Substitutions in a minibinder against a putative TrkA-C domain protein

The target is a putative TrkA-C domain protein from Acidimicrobiales.

Target sequence: MGRVSESELPGVGARFDFTTDNGEQLGVVVHRTGRRDVAFYDKDDPDACRAMVHLEEHEARDLAELLGGGRLSDEVARLRHQVAGITLDWLTVEPGSAWAGVTLRESEVRSETGVSIVAIIRDGEASPSPGPDDLFEVGATVFAVGMPDGLEVLSERLSS

Starting minibinder sequence: SPFDKPLSLKSRKGVARSLARILGISESDAEEILDILEKAYQKNISEEKLRALLKEISKMLNGEDGKFDAEKLEAYANQ

Modelled complex:
Amino acid sequence: MGRVSESELPGVGARFDFTTDNGEQLGVVVHRTGRRDVAFYDKDDPDACRAMVHLEEHEARDLAELLGGGRLSDEVARLRHQVAGITLDWLTVEPGSAWAGVTLRESEVRSETGVSIVAIIRDGEASPSPGPDDLFEVGATVFAVGMPDGLEVLSERLSS
Amino acid sequence: SPFDKPLSLKSRKGVARSLARILGISESDAEEILDILEKAYQKNISEEKLRALLKEISKMLNGEDGKFDAEKLEAYANQ
């Protein structure tokens, strides 16, 4: 049996069954409405549902983010690395930058540049994997990974 | 440069972990990359040479299997 198997549930949606390396079993029912049910089964009795959690679609997205929201981003970075052309660089936030004092969220840096920010560094201290509320502080160094074209856009934003 | 001051041990660990996650390499390899870059900066190599070193690291990571050879890279940095 593979790690994930799929079954149709006529009139409801689809059921996915997943078995962990420890032999624990989970079932996920994806309803046509977008709701999800997550069932946890006994390791020693796969027909015995021990718990079920009912999730609205937005709750399911929240849970996915908690469980591994960065995993997709990491896989995209690995694909770009394998395709070639992925580059490391660091860039200084200049005083005249349009992004000076702007949060990562407000800049939309990922969508604008496609670049992943490894850390924002100032005076020997780093904010690694900076979050959406972290700022491009003037004088800081932005350590980044991306395609050359994306890094050039980032450079332009941080310098003007 | 991010190395105007040496990174604190806590910051180095955090940066290495972030770099490893983004690049899909081991934390050990990421720490070697940071160590090489920091040592090159402390030897007062020019900004131009530091950027060339970053390009060489990128080439190694974009190569077959994406494997990192610290000895080869350190030799390059000492040219």
């Amino acid at each position: 049996m593979g790690r994930v198997s799929e079954s149709e549930l006529p009139g409801v949606g689809a059921r996915f069954d997943f078995t962990t390396d420890n032999g624990e079993q989970l079932g996920v029912v994806v309803h046509r409405t977008g709701r999800r049910d997550v069932a946890f089964y006994d390791k020693d009795d796969p027909d015995a549902c021990r718990a079920m959690v009912h999730l609205e679609e937005h709750e399911a997205r929240d849970l996915a983010e908690l469980l591994g929201g960065g995993r997709l981003s990491d896989e995209v970075a690995r694909l770009r690395h394998q395709v070639a052309g992925i580059t490391l660089d660091w860039l200084t936030v200049e005083p005249g930058s349009a992004w000076a004092g702007v949060t990562l969220r407000e800049s939309e840096v990922r969508s604008e540049t496609g670049v992943s920010i490894v850390a924002i560094i100032r005076d020997g201290e780093a904010s690694p994997s900076p979050g959406p509320d972290d700022l491009f502080e003037v004088g800081a160094t932005v350590f980044a990974v991306g395609m050359p074209d994306g890094l050039e856009v980032l450079s332009e934003r941080l310098s003007s | 440069s991010p190395f105007d001051k040496p990174l604190s041990l806590k910051s180095r660990k955090g940066v290495a972990r972030s770099l490893a996650r983004i690049l899909g390499i081991s934390e050990s390899d990421a720490e070697e990359i940071l160590d090489i870059l920091e040592k090159a900066y402390q030897k007062n190599i020019s900004e131009e040479k530091l950027r060339a070193l970053l390009k060489e690291i990128s080439k190694m990571l974009n190569g077959e299997d994406g494997k990192f050879d610290a000895e080869k890279l350190e030799a390059y940095a000492n040219q």

Every structure and every effect on binding described here is predicted by computation, not measured.

The first mutant changes L to N at position 7, in the binder's opening loop, where leucine rests against the target's I121 and G124. It is predicted to bind far worse, so the starting design remains the parent. Asparagine finds no lasting partner, binder S8 loses its hydrogen bonds to target G124 and E125, and binder S11 loses its bond to E125. Leucine probably helps hold this stretch where those bonds can form.

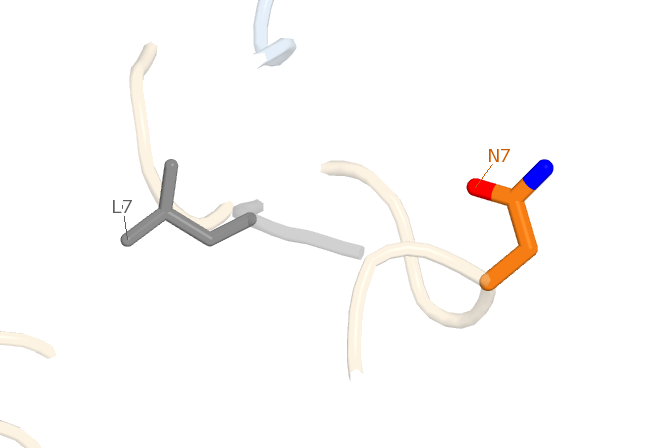
L to N at position 7, with the old side chain gray and the new one orange; target residues, blue in these close-ups, are too distant to appear here. In every panel, a dashed line is a polar contact in that particular model; the text counts only contacts that most of the models share.

Next is R to K at position 51, in the third helix. The arginine forms a salt bridge with target D89 and a hydrogen bond to the backbone of target W90. This mutant comes out ahead in the prediction and becomes the parent. Lysine keeps the positive charge but has no stable contact in this model, so the contacts do not explain the gain.

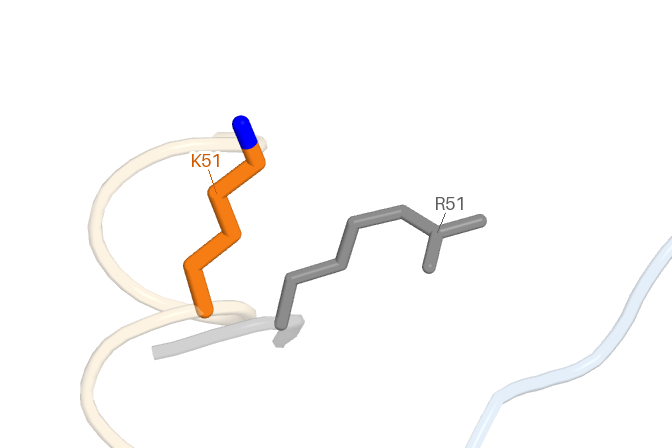
R to K at position 51, with no target residue near enough to draw.

Three substitutions come together: P to S at position 2, L to Y at position 7 and S to H at position 18. In the opening loop, P2 lies against target W90, I121 and T141, and L7 against G124. In the first helix, S18 touches target V118 and hydrogen-bonds to its backbone and to S129. The modelled interface deteriorates sharply, and the parent is kept. The mutant cannot be placed reliably on the target. A histidine ring may be too large for the serine's niche, but any of the three changes could be responsible.

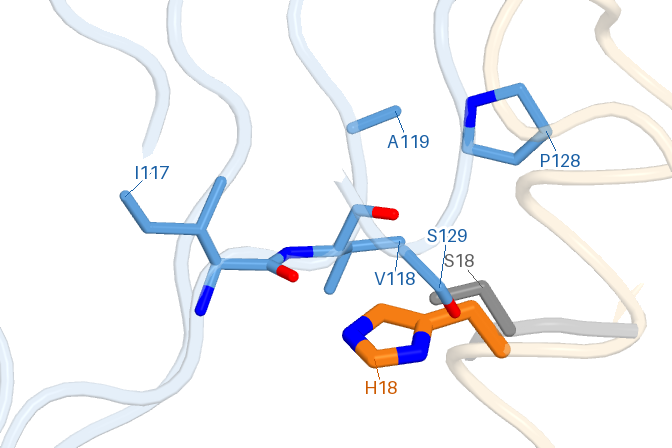
S to H at position 18, overlaid on the parent's pose beside target I117, V118, A119, P128 and S129.

Another mutant pairs L to H at position 7 with L to A at position 37. The loop leucine touches target G124, while L37, in the second helix, touches target W90. The result is a much poorer predicted binder and is set aside. No dependable bound arrangement emerges. Losing both leucines plausibly removes nonpolar support, though their effects cannot be separated.

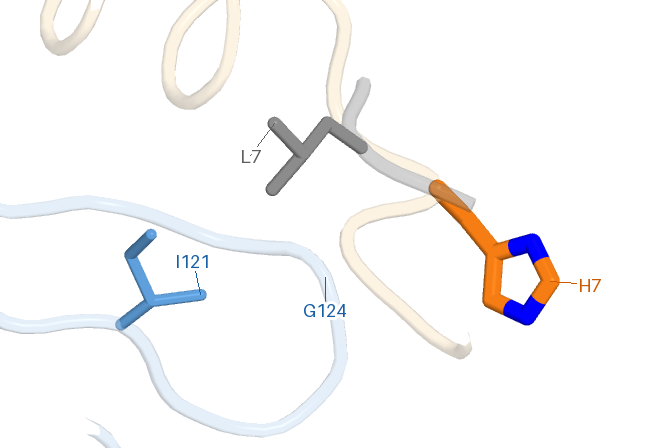
L to H at position 7, overlaid on the parent's pose beside target I121 and G124.

P to K at position 2 replaces the loop proline that sits against target W90, I121 and T141. The modelled interaction gets weaker, and the parent stays. Lysine makes no consistent contact, although binder N62 now touches target G85. A compact, rigid ring seems to suit this largely nonpolar patch better than a flexible, charged chain.

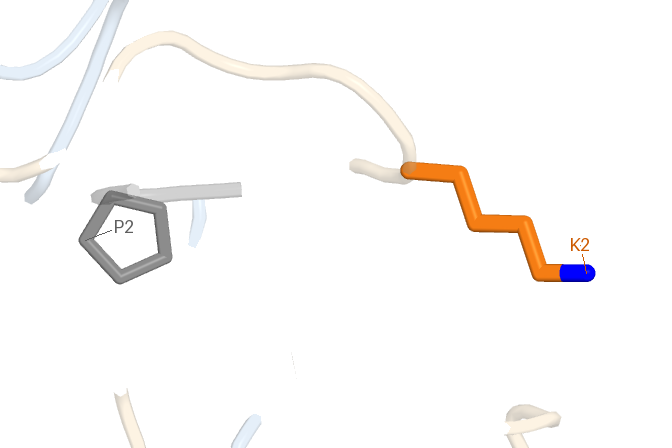
P to K at position 2, with no target residue within drawing range.

In the first helix, G to K at position 14 adds a side chain where glycine only grazes target P128. The mutant falls far behind in the prediction and is dropped. Lysine does lie against P128, binder V15 reaches target A119, and binder R21 gains a salt bridge with target D74. However, binder S8 loses its hydrogen bond to target E125, and binder S11 its packing against A126. The added bulk may shift the helix, at a cost the new contacts do not repay.

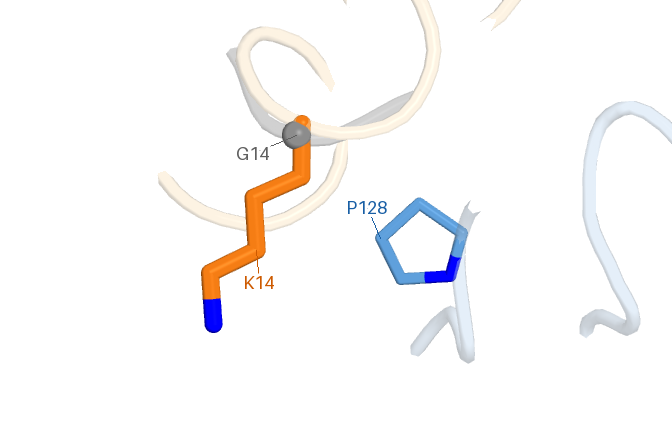
G to K at position 14, with target P128.

The next mutant combines P to S at position 2, I to W at position 22 and N to W at position 62. P2 touches target W90, I121 and T141; I22, in the first helix, covers target S116, V118 and V145; and N62, in the third, brushes target I86. It is predicted to bind worse and is not kept. Serine hydrogen-bonds to target T141 and the G139 backbone, W22 keeps the isoleucine's partners, and W62 leans on I86. Binder F3 and V15 gain contacts with target I121 and A119, respectively, while binder L23 loses target V145. Lost proline packing or crowding by W22 could explain the decline, but neither is isolated.

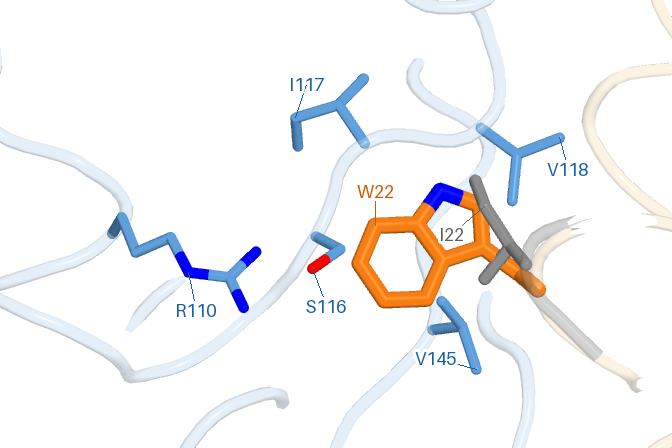
I to W at position 22, with target R110, S116, I117, V118 and V145.

S to K at position 28 alters a second-helix residue with no regular target partner. Predicted binding is essentially unchanged, and the parent retains serine. Lysine does not engage the target either, which probably explains the indifference.

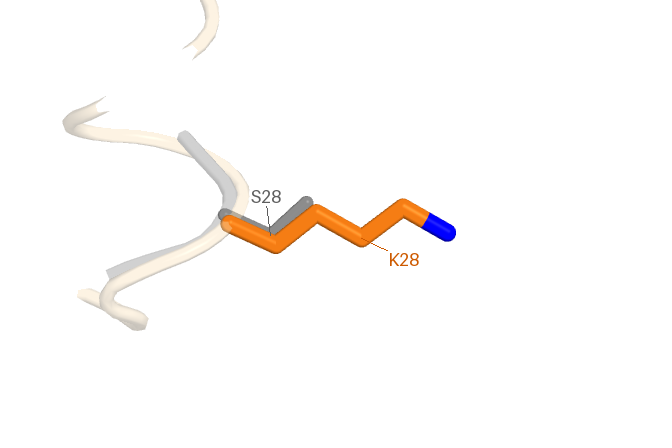
S to K at position 28, with no target residue close enough to show.

V to I at position 15 comes with N to G at position 44. The valine, in the first helix, touches target F143, whereas the asparagine sits in a loop without a stable target contact. The modelled interface improves, and both substitutions pass into the new parent. I15 reaches target I121 and A126 as well as F143, while G44 stays unengaged. Isoleucine's extra carbon plausibly fills the nonpolar space more fully, although the glycine may contribute by easing the loop's turn.

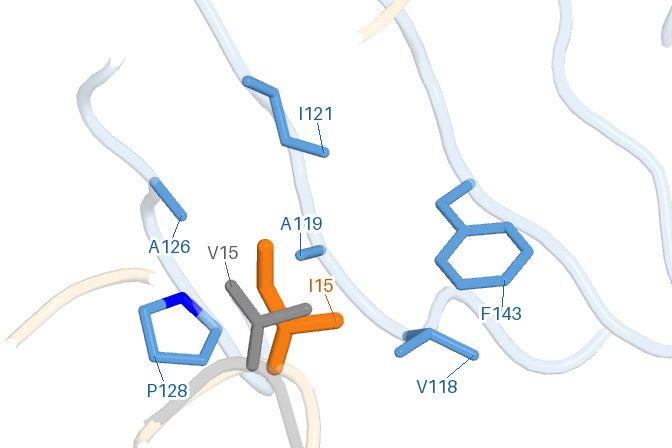
V to I at position 15, with target V118, A119, I121, A126, P128 and F143.

The following mutant carries G to D at position 24 and I to A at position 45, both in loops, and E to K at position 56, in the third helix. G24 just skims target D74 and R78, and the others have no persistent contact. This is a better predicted binder, and all three substitutions are carried forward. None of the new residues holds on to the target, and binder L61 loses a backbone hydrogen bond to target H81. The contacts leave the improvement unexplained.

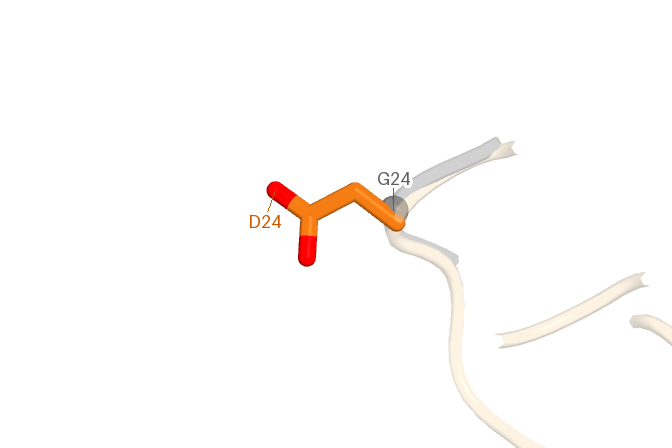
G to D at position 24, with no target residue near enough to appear.

S to Q at position 8, L to Y at position 19 and L to V at position 50 are tried together. The loop serine bonds backbone to backbone with target G124 and also hydrogen-bonds to E125. L19, in the first helix, meets target V118 and F143, and L50, in the third, meets target W90. The modelled interaction gets much weaker, leaving the parent in place. There is no trustworthy pose from which to read new contacts. Tyrosine may be too large and polar for the leucine's site, but the other changes could matter as much.

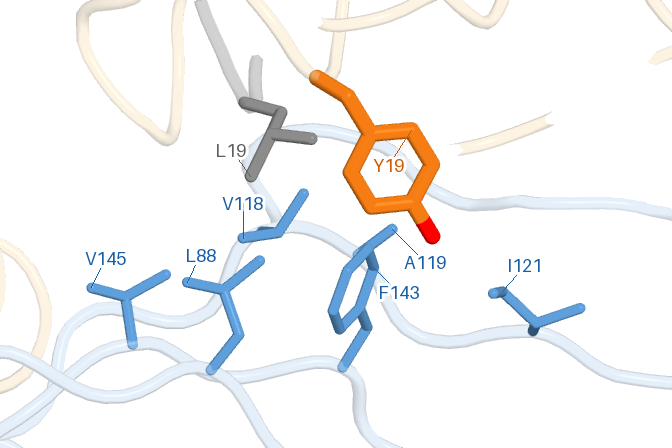
L to Y at position 19, overlaid on the parent's pose beside target L88, V118, A119, I121, F143 and V145.

Another combination is L to W at position 7, I to V at position 22 and L to F at position 37. On the target, L7 touches G124, I22 touches S116, V118 and V145, and L37 touches W90. The mutant comes out far behind in the prediction and is discarded. Each new residue keeps those partners, and W7 also reaches target I121, which binder P2 no longer touches. Tryptophan may displace the proline, but such similar contacts do not readily account for so large a loss.

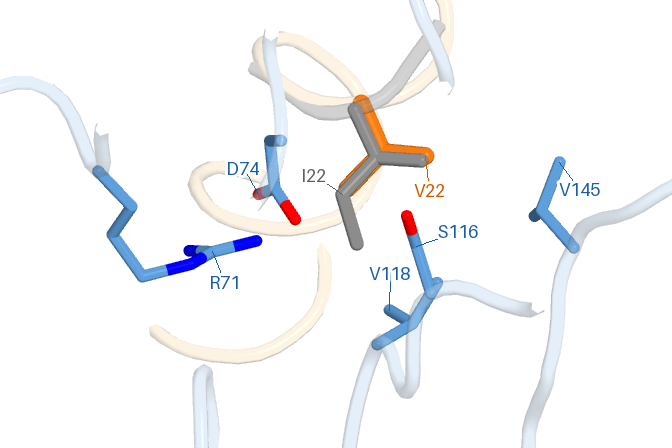
I to V at position 22, with target R71, D74, S116, V118 and V145.

R to K at position 12 exchanges a first-helix residue that has no lasting hold on the target. The prediction puts this mutant about level with the parent, which is retained. Lysine preserves the charge and likewise lacks a partner, so the target probably sees little difference.

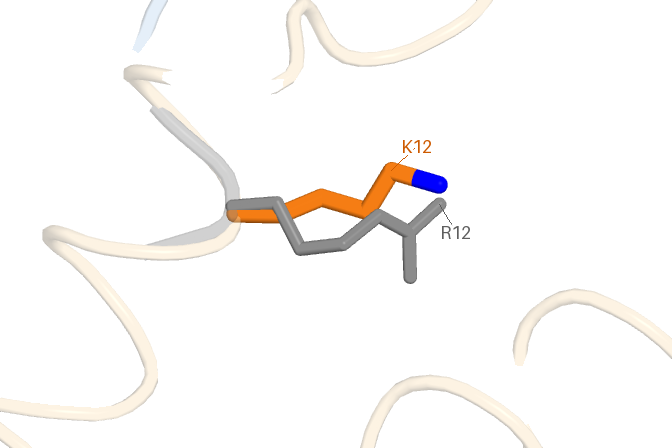
R to K at position 12, with no target residue in drawing range.

K to V at position 51 revisits the third helix. In the current parent, the lysine lies against target D89 and W90, forming a salt bridge with the former and a hydrogen bond to the latter's backbone. The mutant is a poorer predicted binder, so lysine stays. Valine keeps none of these contacts, and binder E47 loses its hydrogen bond to W90. A long, positively charged side chain appears to suit this site, and valine has neither the reach nor the charge.

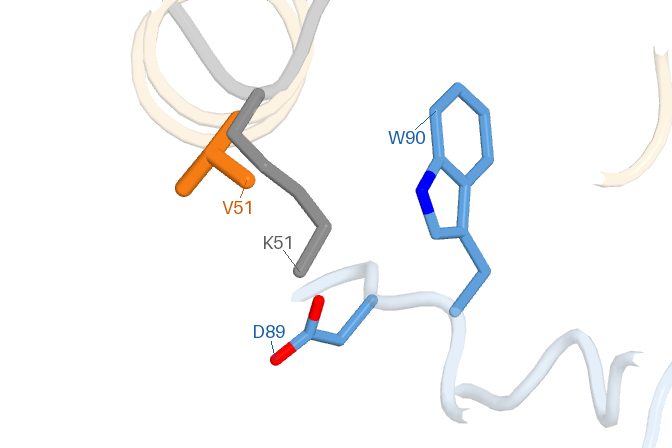
K to V at position 51, with target D89 and W90.

Also in the third helix, L to M at position 53 replaces a residue without a stable target contact. The mutant is predicted to bind better and becomes the parent. Methionine has no such contact either, so the interface offers no explanation. An adjustment of the binder's own packing is one possibility.

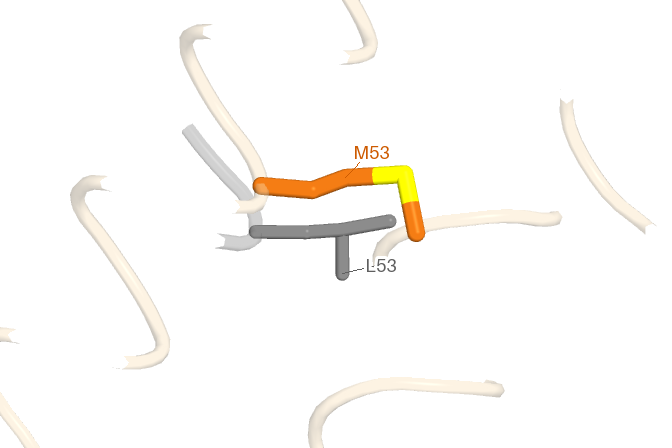
L to M at position 53, with no target residue close enough to draw.

S to T at position 11 adds a methyl group in the first helix. The serine nestles against target E125 and A126, hydrogen-bonding to E125 and to the A126 backbone. The modelled interface deteriorates, and serine is kept. Threonine retains only the packing against A126, and binder S8 loses its bonds to target G124 and E125. Although the hydroxyl survives, the branch probably upsets the close fit these bonds require.

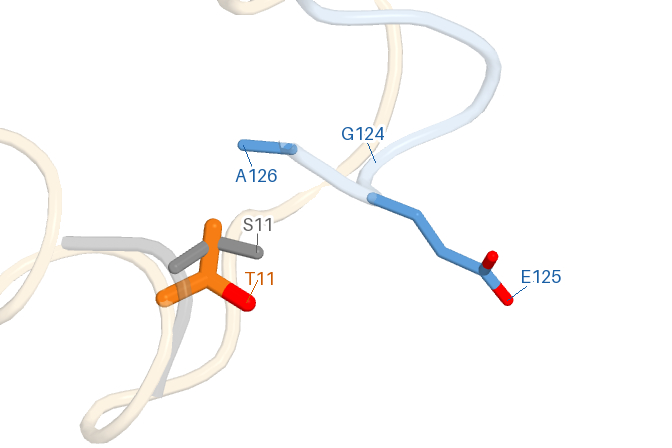
S to T at position 11, with target G124, E125 and A126.

D to N at position 65 removes the charge from a loop residue that does not engage the target. The modelled interaction is about as strong as before, and the parent stands. Asparagine also finds no partner, suggesting that this charge matters little.

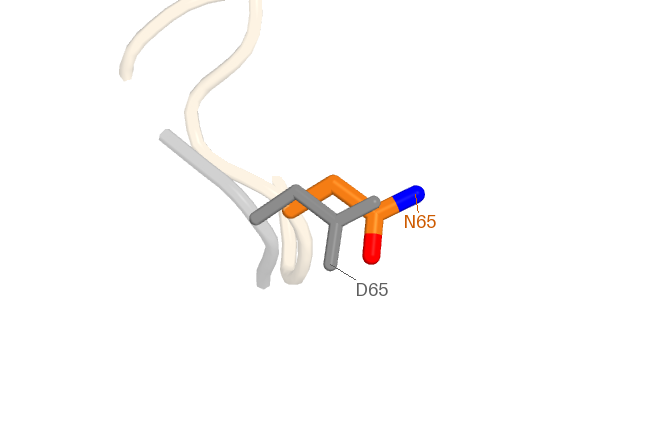
D to N at position 65, with no target residue near enough to show.

D to E at position 4 lengthens an opening-loop side chain that has no consistent target contact. Predicted binding hardly moves, and the substitution is not adopted. Glutamate carries the same charge, and its added reach brings no new contact.

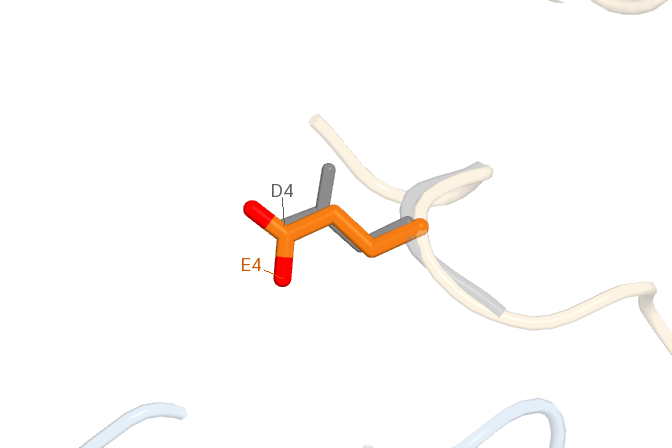
D to E at position 4, with no target residue close enough to appear.

The best design overall carries V to I at position 15, G to D at position 24, N to G at position 44, I to A at position 45, R to K at position 51, L to M at position 53 and E to K at position 56. It is predicted to bind far better than the starting design, and its interface is modelled with confidence.

Final sequence: SPFDKPLSLKSRKGIARSLARILDISESDAEEILDILEKAYQKGASEEKLKAMLKKISKMLNGEDGKFDAEKLEAYANQ

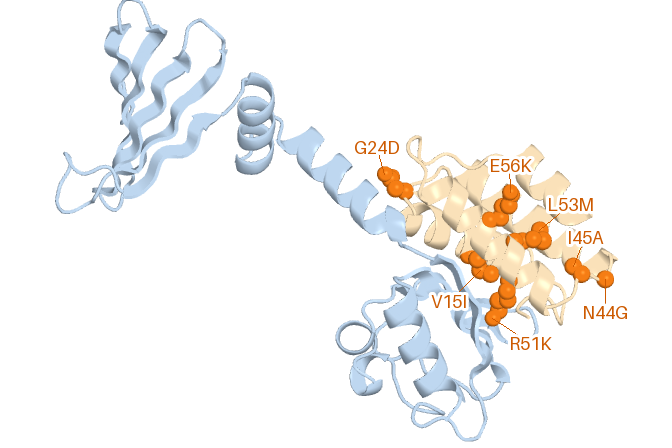
The final complex, with the target pale blue, the binder pale orange and the side chains that differ from the start as orange spheres.

Against this target, the predictions favor closely fitted nonpolar side chains over the strand residues L88, W90, V118, I121, F143 and V145. The binder supplies P2 and F3 from its opening loop, I15, L19, I22 and L23 from its first helix, and L50, L54 and I57 from its third, while its L7 rests by target G124. Single substitutions support proline at position 2 and leucine at position 7. The case for isoleucine at positions 15 and 22 and leucine at position 19 is less direct, because it rests on combined changes.

Around that surface, the predictions favor precise polar contacts. Binder serines 8, 11 and 18 hydrogen-bond to target G124, E125, A126, V118 and S129, and at position 11 even threonine is a poorer substitute. Binder S58 and N62 bond to the target backbone at L88 and I86. Position 51 does best with a long, positive side chain near target D89 and W90, with lysine preferred among those tried.

The changes to avoid are lysine at positions 2 and 14, valine at position 51, and anything that loosens the hydrogen bonds to target G124 and E125. Every mutant that introduces an aromatic ring at the interface is also predicted to bind worse, though always with several substitutions at once. Positions without stable target contacts are generally more forgiving, and some yield predicted gains that the contacts alone would not suggest.